An exposed β-sheet surface that mixes hydrophobic side chains with acidic ones poses a double problem: a binder has to cover the oily parts without leaving nearby carboxylates and backbone groups short of polar partners. That was the problem a 119-residue nanobody faced on this target, a bacterial toxin.

Target sequence: MDIIWDKNKNDLLKLSRNISFEEISEKIVNKEYIDIIENPIREDQLYFIMSINNYIWILLFIIDEKLNIVLKTAFPSRKFNMKYGGRK

Starting nanobody: QWQLVESGGGLVQAGGSLRLSCTASGFNPTTLVIGWYRQTAGNEREWVAFIYRRGSTTYADSVKGRFTISRDNAKNTVYLQMNSLKPEDTAVYYCAALAWDSAGVPPYWGQGTPVTVSS

Folding the sequences together gives this model.
Amino acid sequence: MDIIWDKNKNDLLKLSRNISFEEISEKIVNKEYIDIIENPIREDQLYFIMSINNYIWILLFIIDEKLNIVLKTAFPSRKFNMKYGGRK
Amino acid sequence: QWQLVESGGGLVQAGGSLRLSCTASGFNPTTLVIGWYRQTAGNEREWVAFIYRRGSTTYADSVKGRFTISRDNAKNTVYLQMNSLKPEDTAVYYCAALAWDSAGVPPYWGQGTPVTVSS
């Protein structure tokens, strides 16, 4: 099992959102997330719910056929921040 | 530690059915997916099906409509119901689980259970 991602998407996140998949993958390995949930519409898409700089971020990922965790994107979420904000 | 033990393999005629079982020792709340793979000699393991933590399922195109993955949480067991079996379904079937809160070592694999489908 590996945690993998598209380099171009990672570069875009660094520039546009000041976040990297390297930083996110460290949080995943260290279990620094609040929950893991399934996307209710796309069941093959999963979310890590995590706090970054005191705000709730969603890390969208899939599980590939080799059982790798494939990071797809990350974004702050007002909806989930209202639901999970203030949790440690 | 997760340990996975498969059972239920055997010899069956084409058109027949088998149910495979995968029993896990221990429950892990960070387990994301449990699945089935199969392997023929000289080839890489081929994905068959996943069942996700909350019960969603996905299938390889080659088995969709014929195989059903399900789970019994009380028994810590995942099943693969295989119907309308074809000779090309002949393989060693492996159970696998992705759970990363154990020592950071994924995935966990069972020992495999052989399935032979005769024409």

Every effect reported here rests on a model's rating of a predicted interface, so structures and outcomes were computed, not measured. Residues are numbered sequentially along each chain, without an antibody numbering scheme.

In the starting model, the binder's Leu32, Val33, Phe50 and Leu98 covered a hydrophobic patch that included the target's Ile36, Phe61, Ile63 and Leu67. The binder's framework contributed Tyr37, Trp47 and Trp109, while its second binding loop, CDR2, faced the target's acidic Asp35, Glu38 and Glu43. Each mutant was built on, and compared with, the best design so far, here called the parent sequence.

Y52A, compared with the parent sequence, was predicted to reduce affinity for the target sharply. The binder's Tyr52, in CDR2, had rested against the target's Leu46. With alanine there, the model could not place the nanobody reliably, which suggested that a methyl group left too much of the ring's space empty.

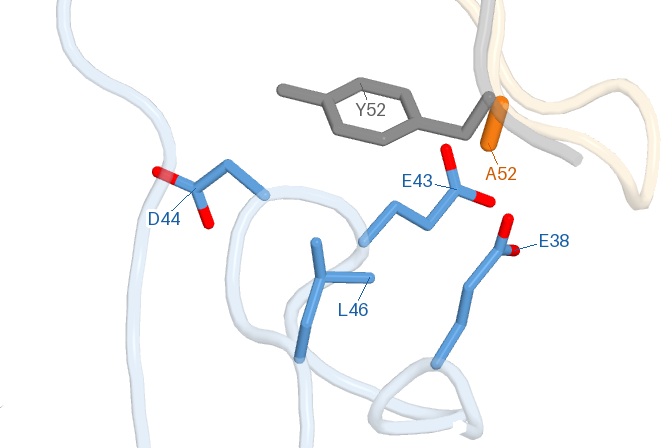
Y52A laid onto the parent's pose, with the old side chain gray, the new one orange, and target residues Glu38, Glu43, Asp44 and Leu46 blue. These views use one predicted model apiece and draw its polar contacts as dashes; the text goes by what most predictions agree on, which may be fewer bonds.

As far as predicted binding went, S56H with D101W was roughly neutral, and the parent sequence stayed. In CDR2, histidine kept serine's contact with the target's Glu43 but lost its hydrogen bond to Glu38. In CDR3, Asp101 had only grazed the target's Lys31, and tryptophan only grazed Tyr33. A large ring probably offered little where so little of it was buried.

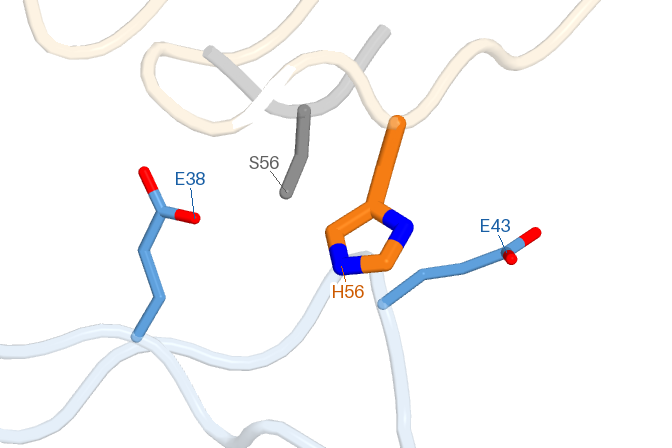
S56H beside target residues Glu38 and Glu43.

The P107S mutant showed much better predicted binding and became the parent sequence. Pro107, in CDR3, had touched the target's Met1 and Leu67, and serine kept only Leu67. More changed in CDR2: Tyr52 moved from the target's Leu46 to Asp44, Arg53 switched its salt bridge from Asp35 to Glu38, and Arg54 reached Glu43. Proline restricts the backbone, so removing it may have let the binder settle differently against the acidic residues.

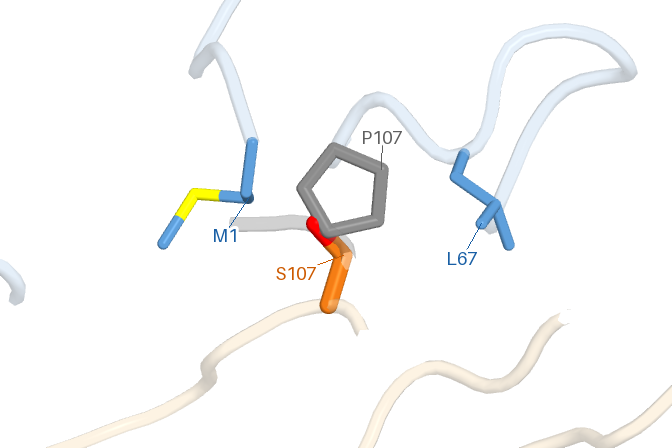
P107S beside target residues Met1 and Leu67.

The paired Y52F and L98E substitutions greatly reduced modelled affinity. The binder's Tyr52 had lain against the target's Glu43 and Asp44, and Leu98, in CDR3, against Met1, Ile63 and Leu67. No dependable pose emerged for the mutant. Pushing a carboxylate into a hydrophobic patch was a plausible cause, but its cost could not be separated from that of the missing tyrosine hydroxyl.

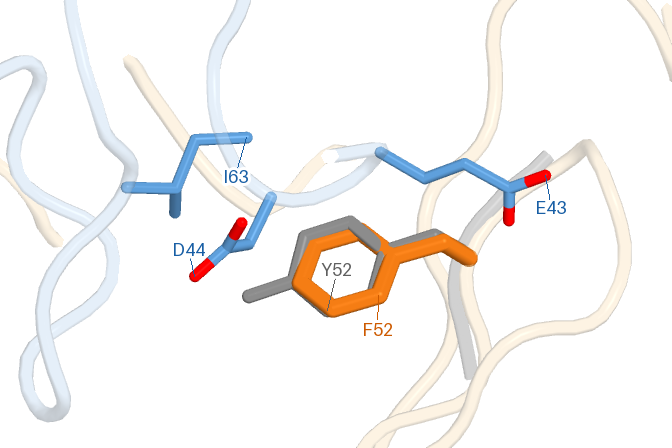
Y52F laid onto the parent's pose, with target residues Glu43, Asp44 and Ile63.

R53Y, set against the parent sequence, was predicted to weaken binding greatly. The binder's Arg53 had formed a salt bridge with the target's Glu38 and a hydrogen bond to the backbone of Ile36. Tyrosine retained a hydrogen bond there but had no charge to offer. The pose shifted and neighbouring Arg54 lost its bridge to the target's Glu43, so the damage appeared to spread along the loop.

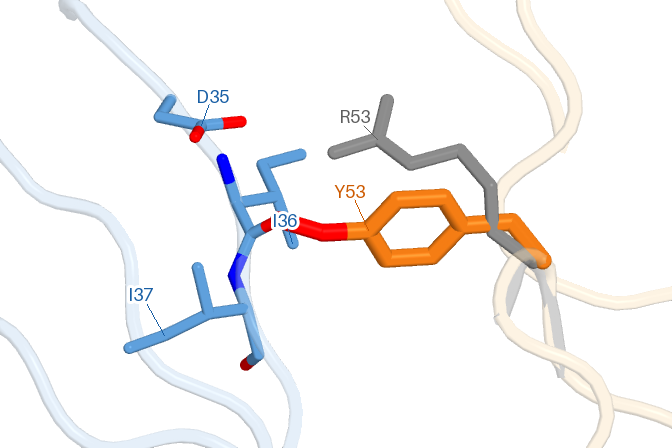
R53Y, with the old binder laid onto the new pose, beside target residues Asp35, Ile36 and Ile37.

For computed binding, Y52F together with R53S was strongly detrimental. The pair removed the hydroxyl from the ring beside the target's Glu43 and Asp44, along with the positive charge facing Glu38, and the model found no convincing placement. Because phenylalanine again came with a second mutation, its own effect remained unknown.

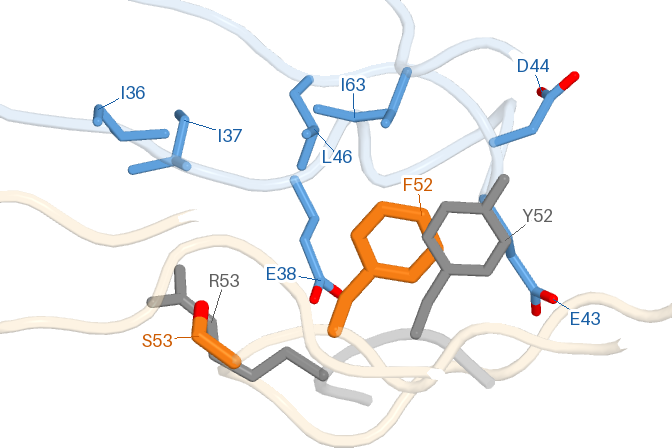
Y52F and R53S with target residues Ile36, Ile37, Glu38, Glu43, Asp44, Leu46 and Ile63.

The V33I mutant showed essentially unchanged binding in the prediction and was not kept. At this CDR1 position, valine and isoleucine both sat against the target's Ile63, so there seemed to be room for an extra carbon but no reward for it. New contacts elsewhere, including a salt bridge from the binder's Arg54 to the target's Glu38, brought no net gain.

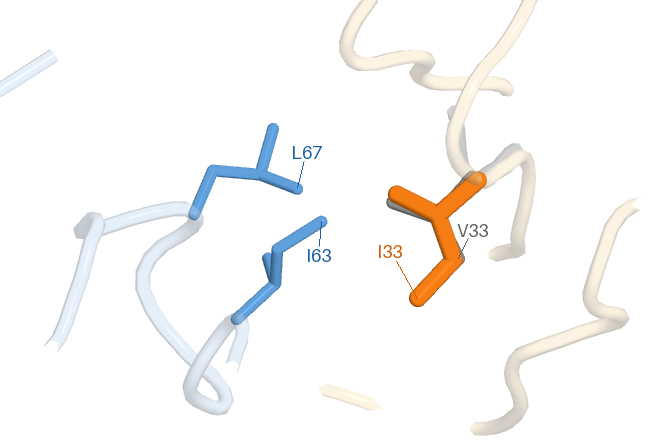
V33I beside target residues Ile63 and Leu67.

The R53H substitution greatly reduced predicted affinity. Histidine merely brushed the target's Glu38, making neither arginine's salt bridge nor its hydrogen bond to Ile36, and the binder's Arg54 again lost its bridge to Glu43. Histidine is shorter than arginine and mostly uncharged at neutral pH. Read alongside R53Y, this pointed to a need for a positive charge with long reach.

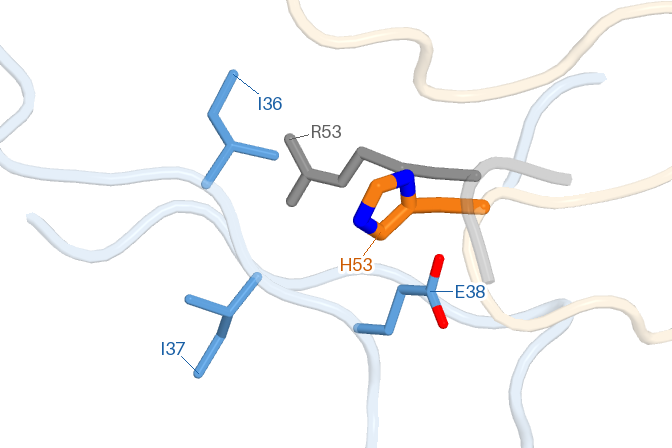
R53H beside target residues Ile36, Ile37 and Glu38.

R54Y, relative to the parent sequence, was predicted to lower affinity steeply. The binder's Arg54 had lain along the target's Glu38 and paired with Glu43. Tyrosine instead contacted Ile37 and Glu38, with a backbone hydrogen bond to the latter, while the binder's Arg53 lost its own salt bridge. The new neutral contacts apparently could not repay the lost charge pairs.

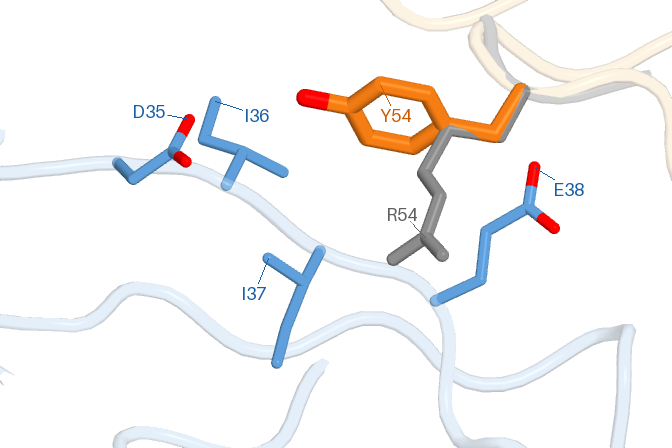
R54Y, with the old binder laid onto the new pose, beside target residues Asp35, Ile36, Ile37 and Glu38.

In terms of modelled binding, A103Y was detrimental. At this CDR3 position, alanine and tyrosine alike made only glancing contact with the target's Lys31. The contacts did not explain the loss.

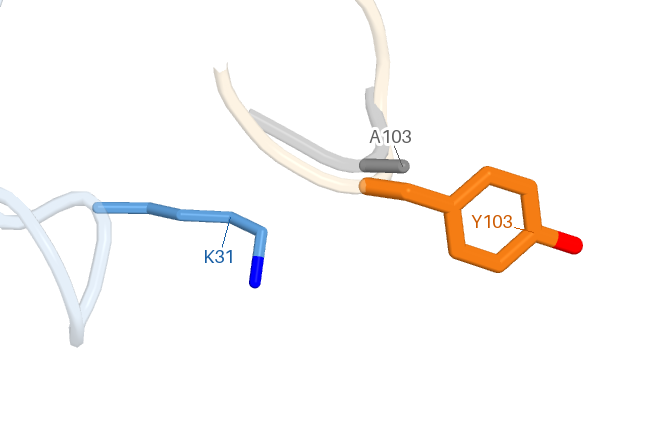
A103Y beside target residue Lys31.

The Y52T mutant showed far poorer predicted binding. Where the binder's tyrosine had leaned on the target's Glu43 and Asp44, threonine left the model without a trustworthy pose. A hydroxyl on a short side chain was evidently no substitute, and together with Y52A this suggested that the bulk or reach of tyrosine mattered.

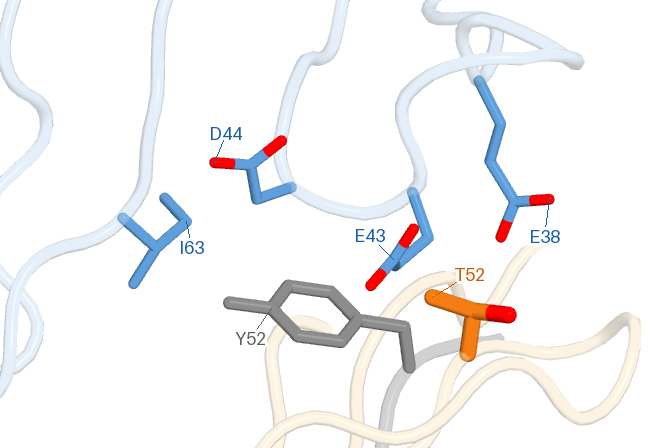
Y52T with target residues Glu38, Glu43, Asp44 and Ile63.

The W100Y substitution cut computed affinity sharply. Trp100, in CDR3, had spanned the target's Tyr33, Asp35 and Ile36, whereas tyrosine reached only Ile36. The fused rings of tryptophan probably covered a stretch of surface too broad for a single ring.

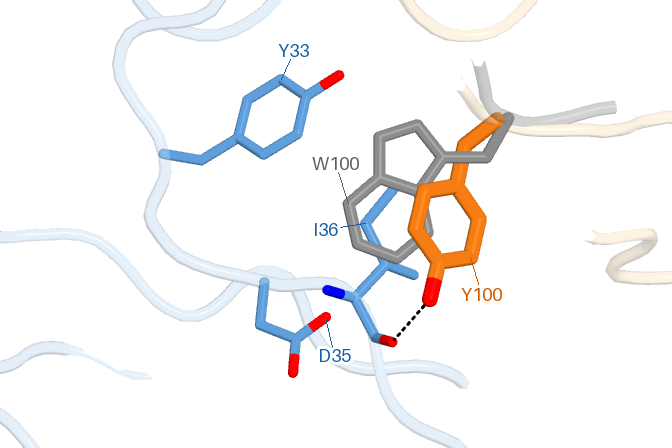
W100Y beside target residues Tyr33, Asp35 and Ile36.

G104R, compared with the parent sequence, was expected to reduce affinity greatly. Gly104, in CDR3, had skimmed the target's Lys31 and Tyr33, and arginine only skimmed Val29. Across the interface, the binder's Arg53 and Arg54 lost their salt bridges to Glu38 and Glu43. A residue with little contact of its own may thus have mattered through the shape of its loop.

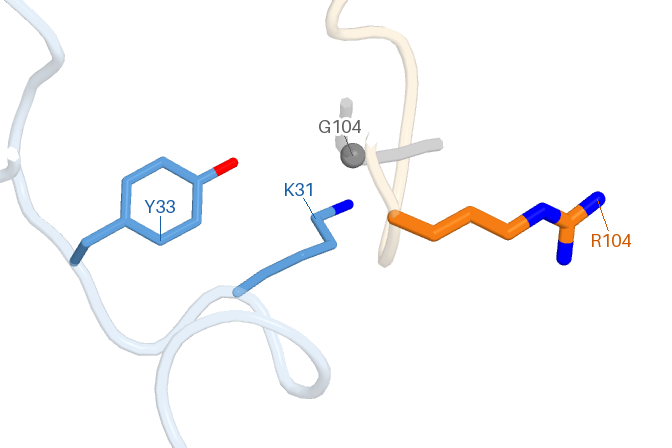
G104R beside target residues Lys31 and Tyr33.

As for predicted binding, R54H with V105M was highly detrimental. His54 hydrogen-bonded to the target's Glu38 but gave up arginine's salt bridge to Glu43, and the binder's Arg53 lost its bridge too. In CDR3, methionine kept valine's contacts with the target's Phe48 and Ile69 and added Met1. The resemblance to R54Y made the lost arginine the likelier cause, although V105M was not tested alone.

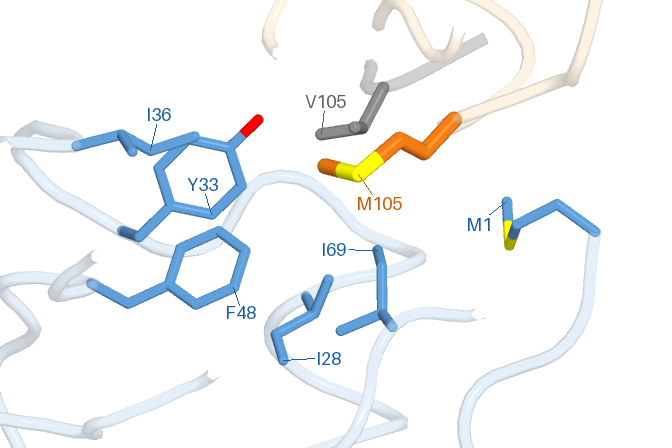
V105M among target residues Met1, Ile28, Tyr33, Ile36, Phe48 and Ile69.

The G104S mutant showed much poorer binding in the model. Serine kept only a faint contact with the target's Lys31, while the binder's Arg54 swung from Glu43 to Glu38 and its Ser56 lost a backbone hydrogen bond to Glu43. Since a small neutral side chain had now failed as well as a large charged one, the loop probably depended on glycine's backbone freedom or its lack of bulk.

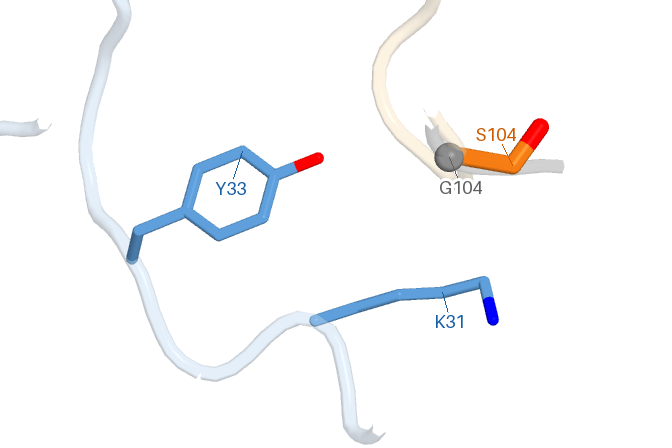
G104S beside target residues Lys31 and Tyr33.

The W100F substitution strongly reduced predicted affinity. Phenylalanine held on to the target's Tyr33 and Ile36 but not Asp35, and the binder's Arg54 lost its salt bridge to Glu43. Both smaller aromatics had fallen short of Asp35, which supported the idea that the size of tryptophan counted and that aromatic character alone was not enough.

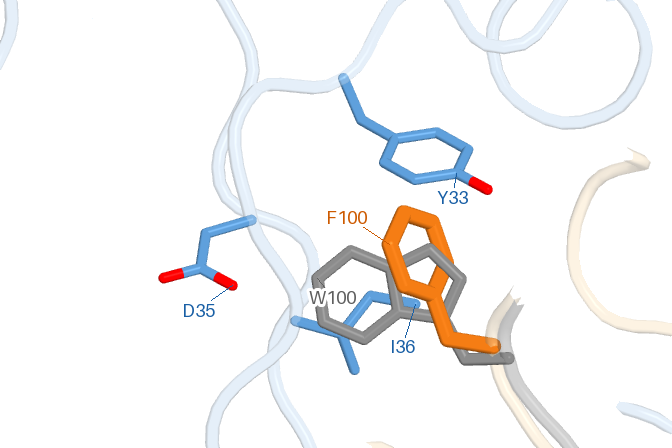
W100F beside target residues Tyr33, Asp35 and Ile36.

T30R, compared with the parent sequence, was predicted to enhance affinity, and it was carried forward alongside P107S. Thr30, in CDR1, had made no consistent contact with the target. Arginine formed salt bridges with the target's Asp35 and Glu38 and took over the hydrogen bond to the Ile36 backbone from the binder's Arg53. The gain plausibly came from bringing a long, positive side chain to the acidic strand from a previously idle position.

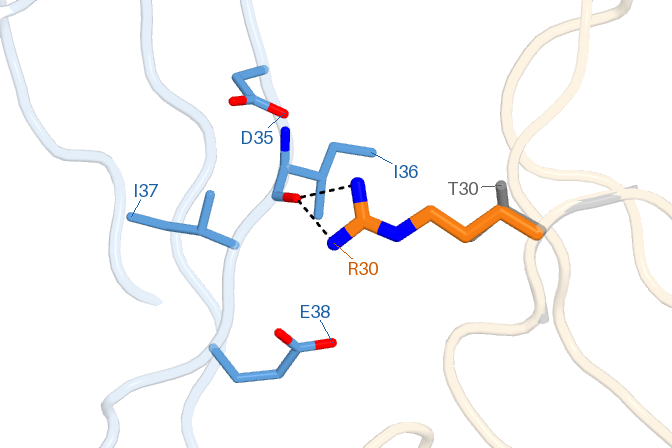
T30R beside target residues Asp35, Ile36, Ile37 and Glu38.

As far as computed binding went, I34V with P106R was beneficial, and both mutations entered the parent sequence. Binder position 34, in CDR1, had no lasting target contact before or after. In CDR3, Arg106 just reached the target's Met1, where proline had made no stable contact. Nearby, the binder's Trp100 gained a hydrogen bond to Tyr33 and its Val105 met Met1, although hydrogen bonds from Ser56 to the target's Glu43 and from Ser102 to Lys31 disappeared. Removing another proline may have let CDR3 adjust, but neither mutation could be credited alone.

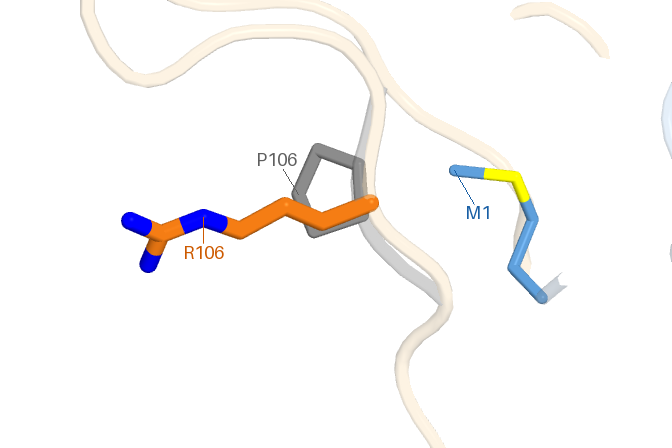
P106R beside target residue Met1.

The best design overall carried T30R, I34V, P106R and P107S. It was predicted to bind far better than the starting nanobody, and its interface was modelled with confidence.

Final nanobody: QWQLVESGGGLVQAGGSLRLSCTASGFNPRTLVVGWYRQTAGNEREWVAFIYRRGSTTYADSVKGRFTISRDNAKNTVYLQMNSLKPEDTAVYYCAALAWDSAGVRSYWGQGTPVTVSS

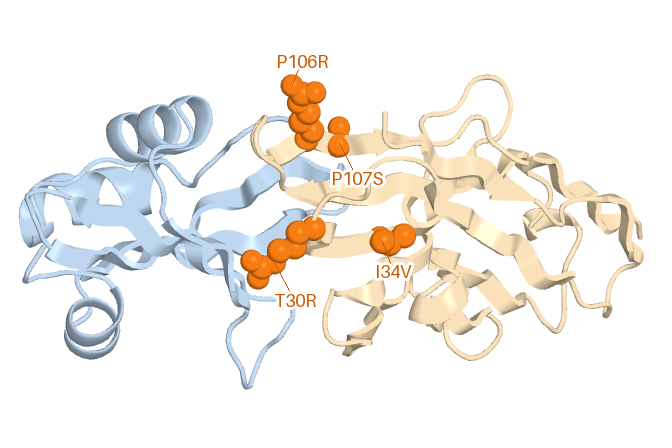
The whole final complex, with the target pale blue, the binder pale orange, and the side chains that differ from the start as orange spheres.

Taken together, the predictions favored a binder that met the target's acidic residues with long, positive side chains: Arg30 at Asp35, Arg53 at Glu38 and Arg54 at Glu43. They also favored large aromatics, with the binder's Tyr52 against Glu43 and Asp44 and its Trp100 across Tyr33, Asp35 and Ile36. The target's hydrophobic surface stayed covered by the binder's nonpolar Leu32, Val33, Phe50, Leu98, Val105 and Trp109, although among these only position 33 was varied alone, and it accepted isoleucine. In CDR3, the predictions preferred glycine at 104, serine over proline at 107 and, at least in company with Val34, arginine over proline at 106.

The changes to avoid, on this computed evidence, were replacing the CDR2 arginines with neutral residues, shrinking the binder's Tyr52 or Trp100, adding bulk at its positions 103 or 104 and, less certainly, putting an acid in place of its Leu98.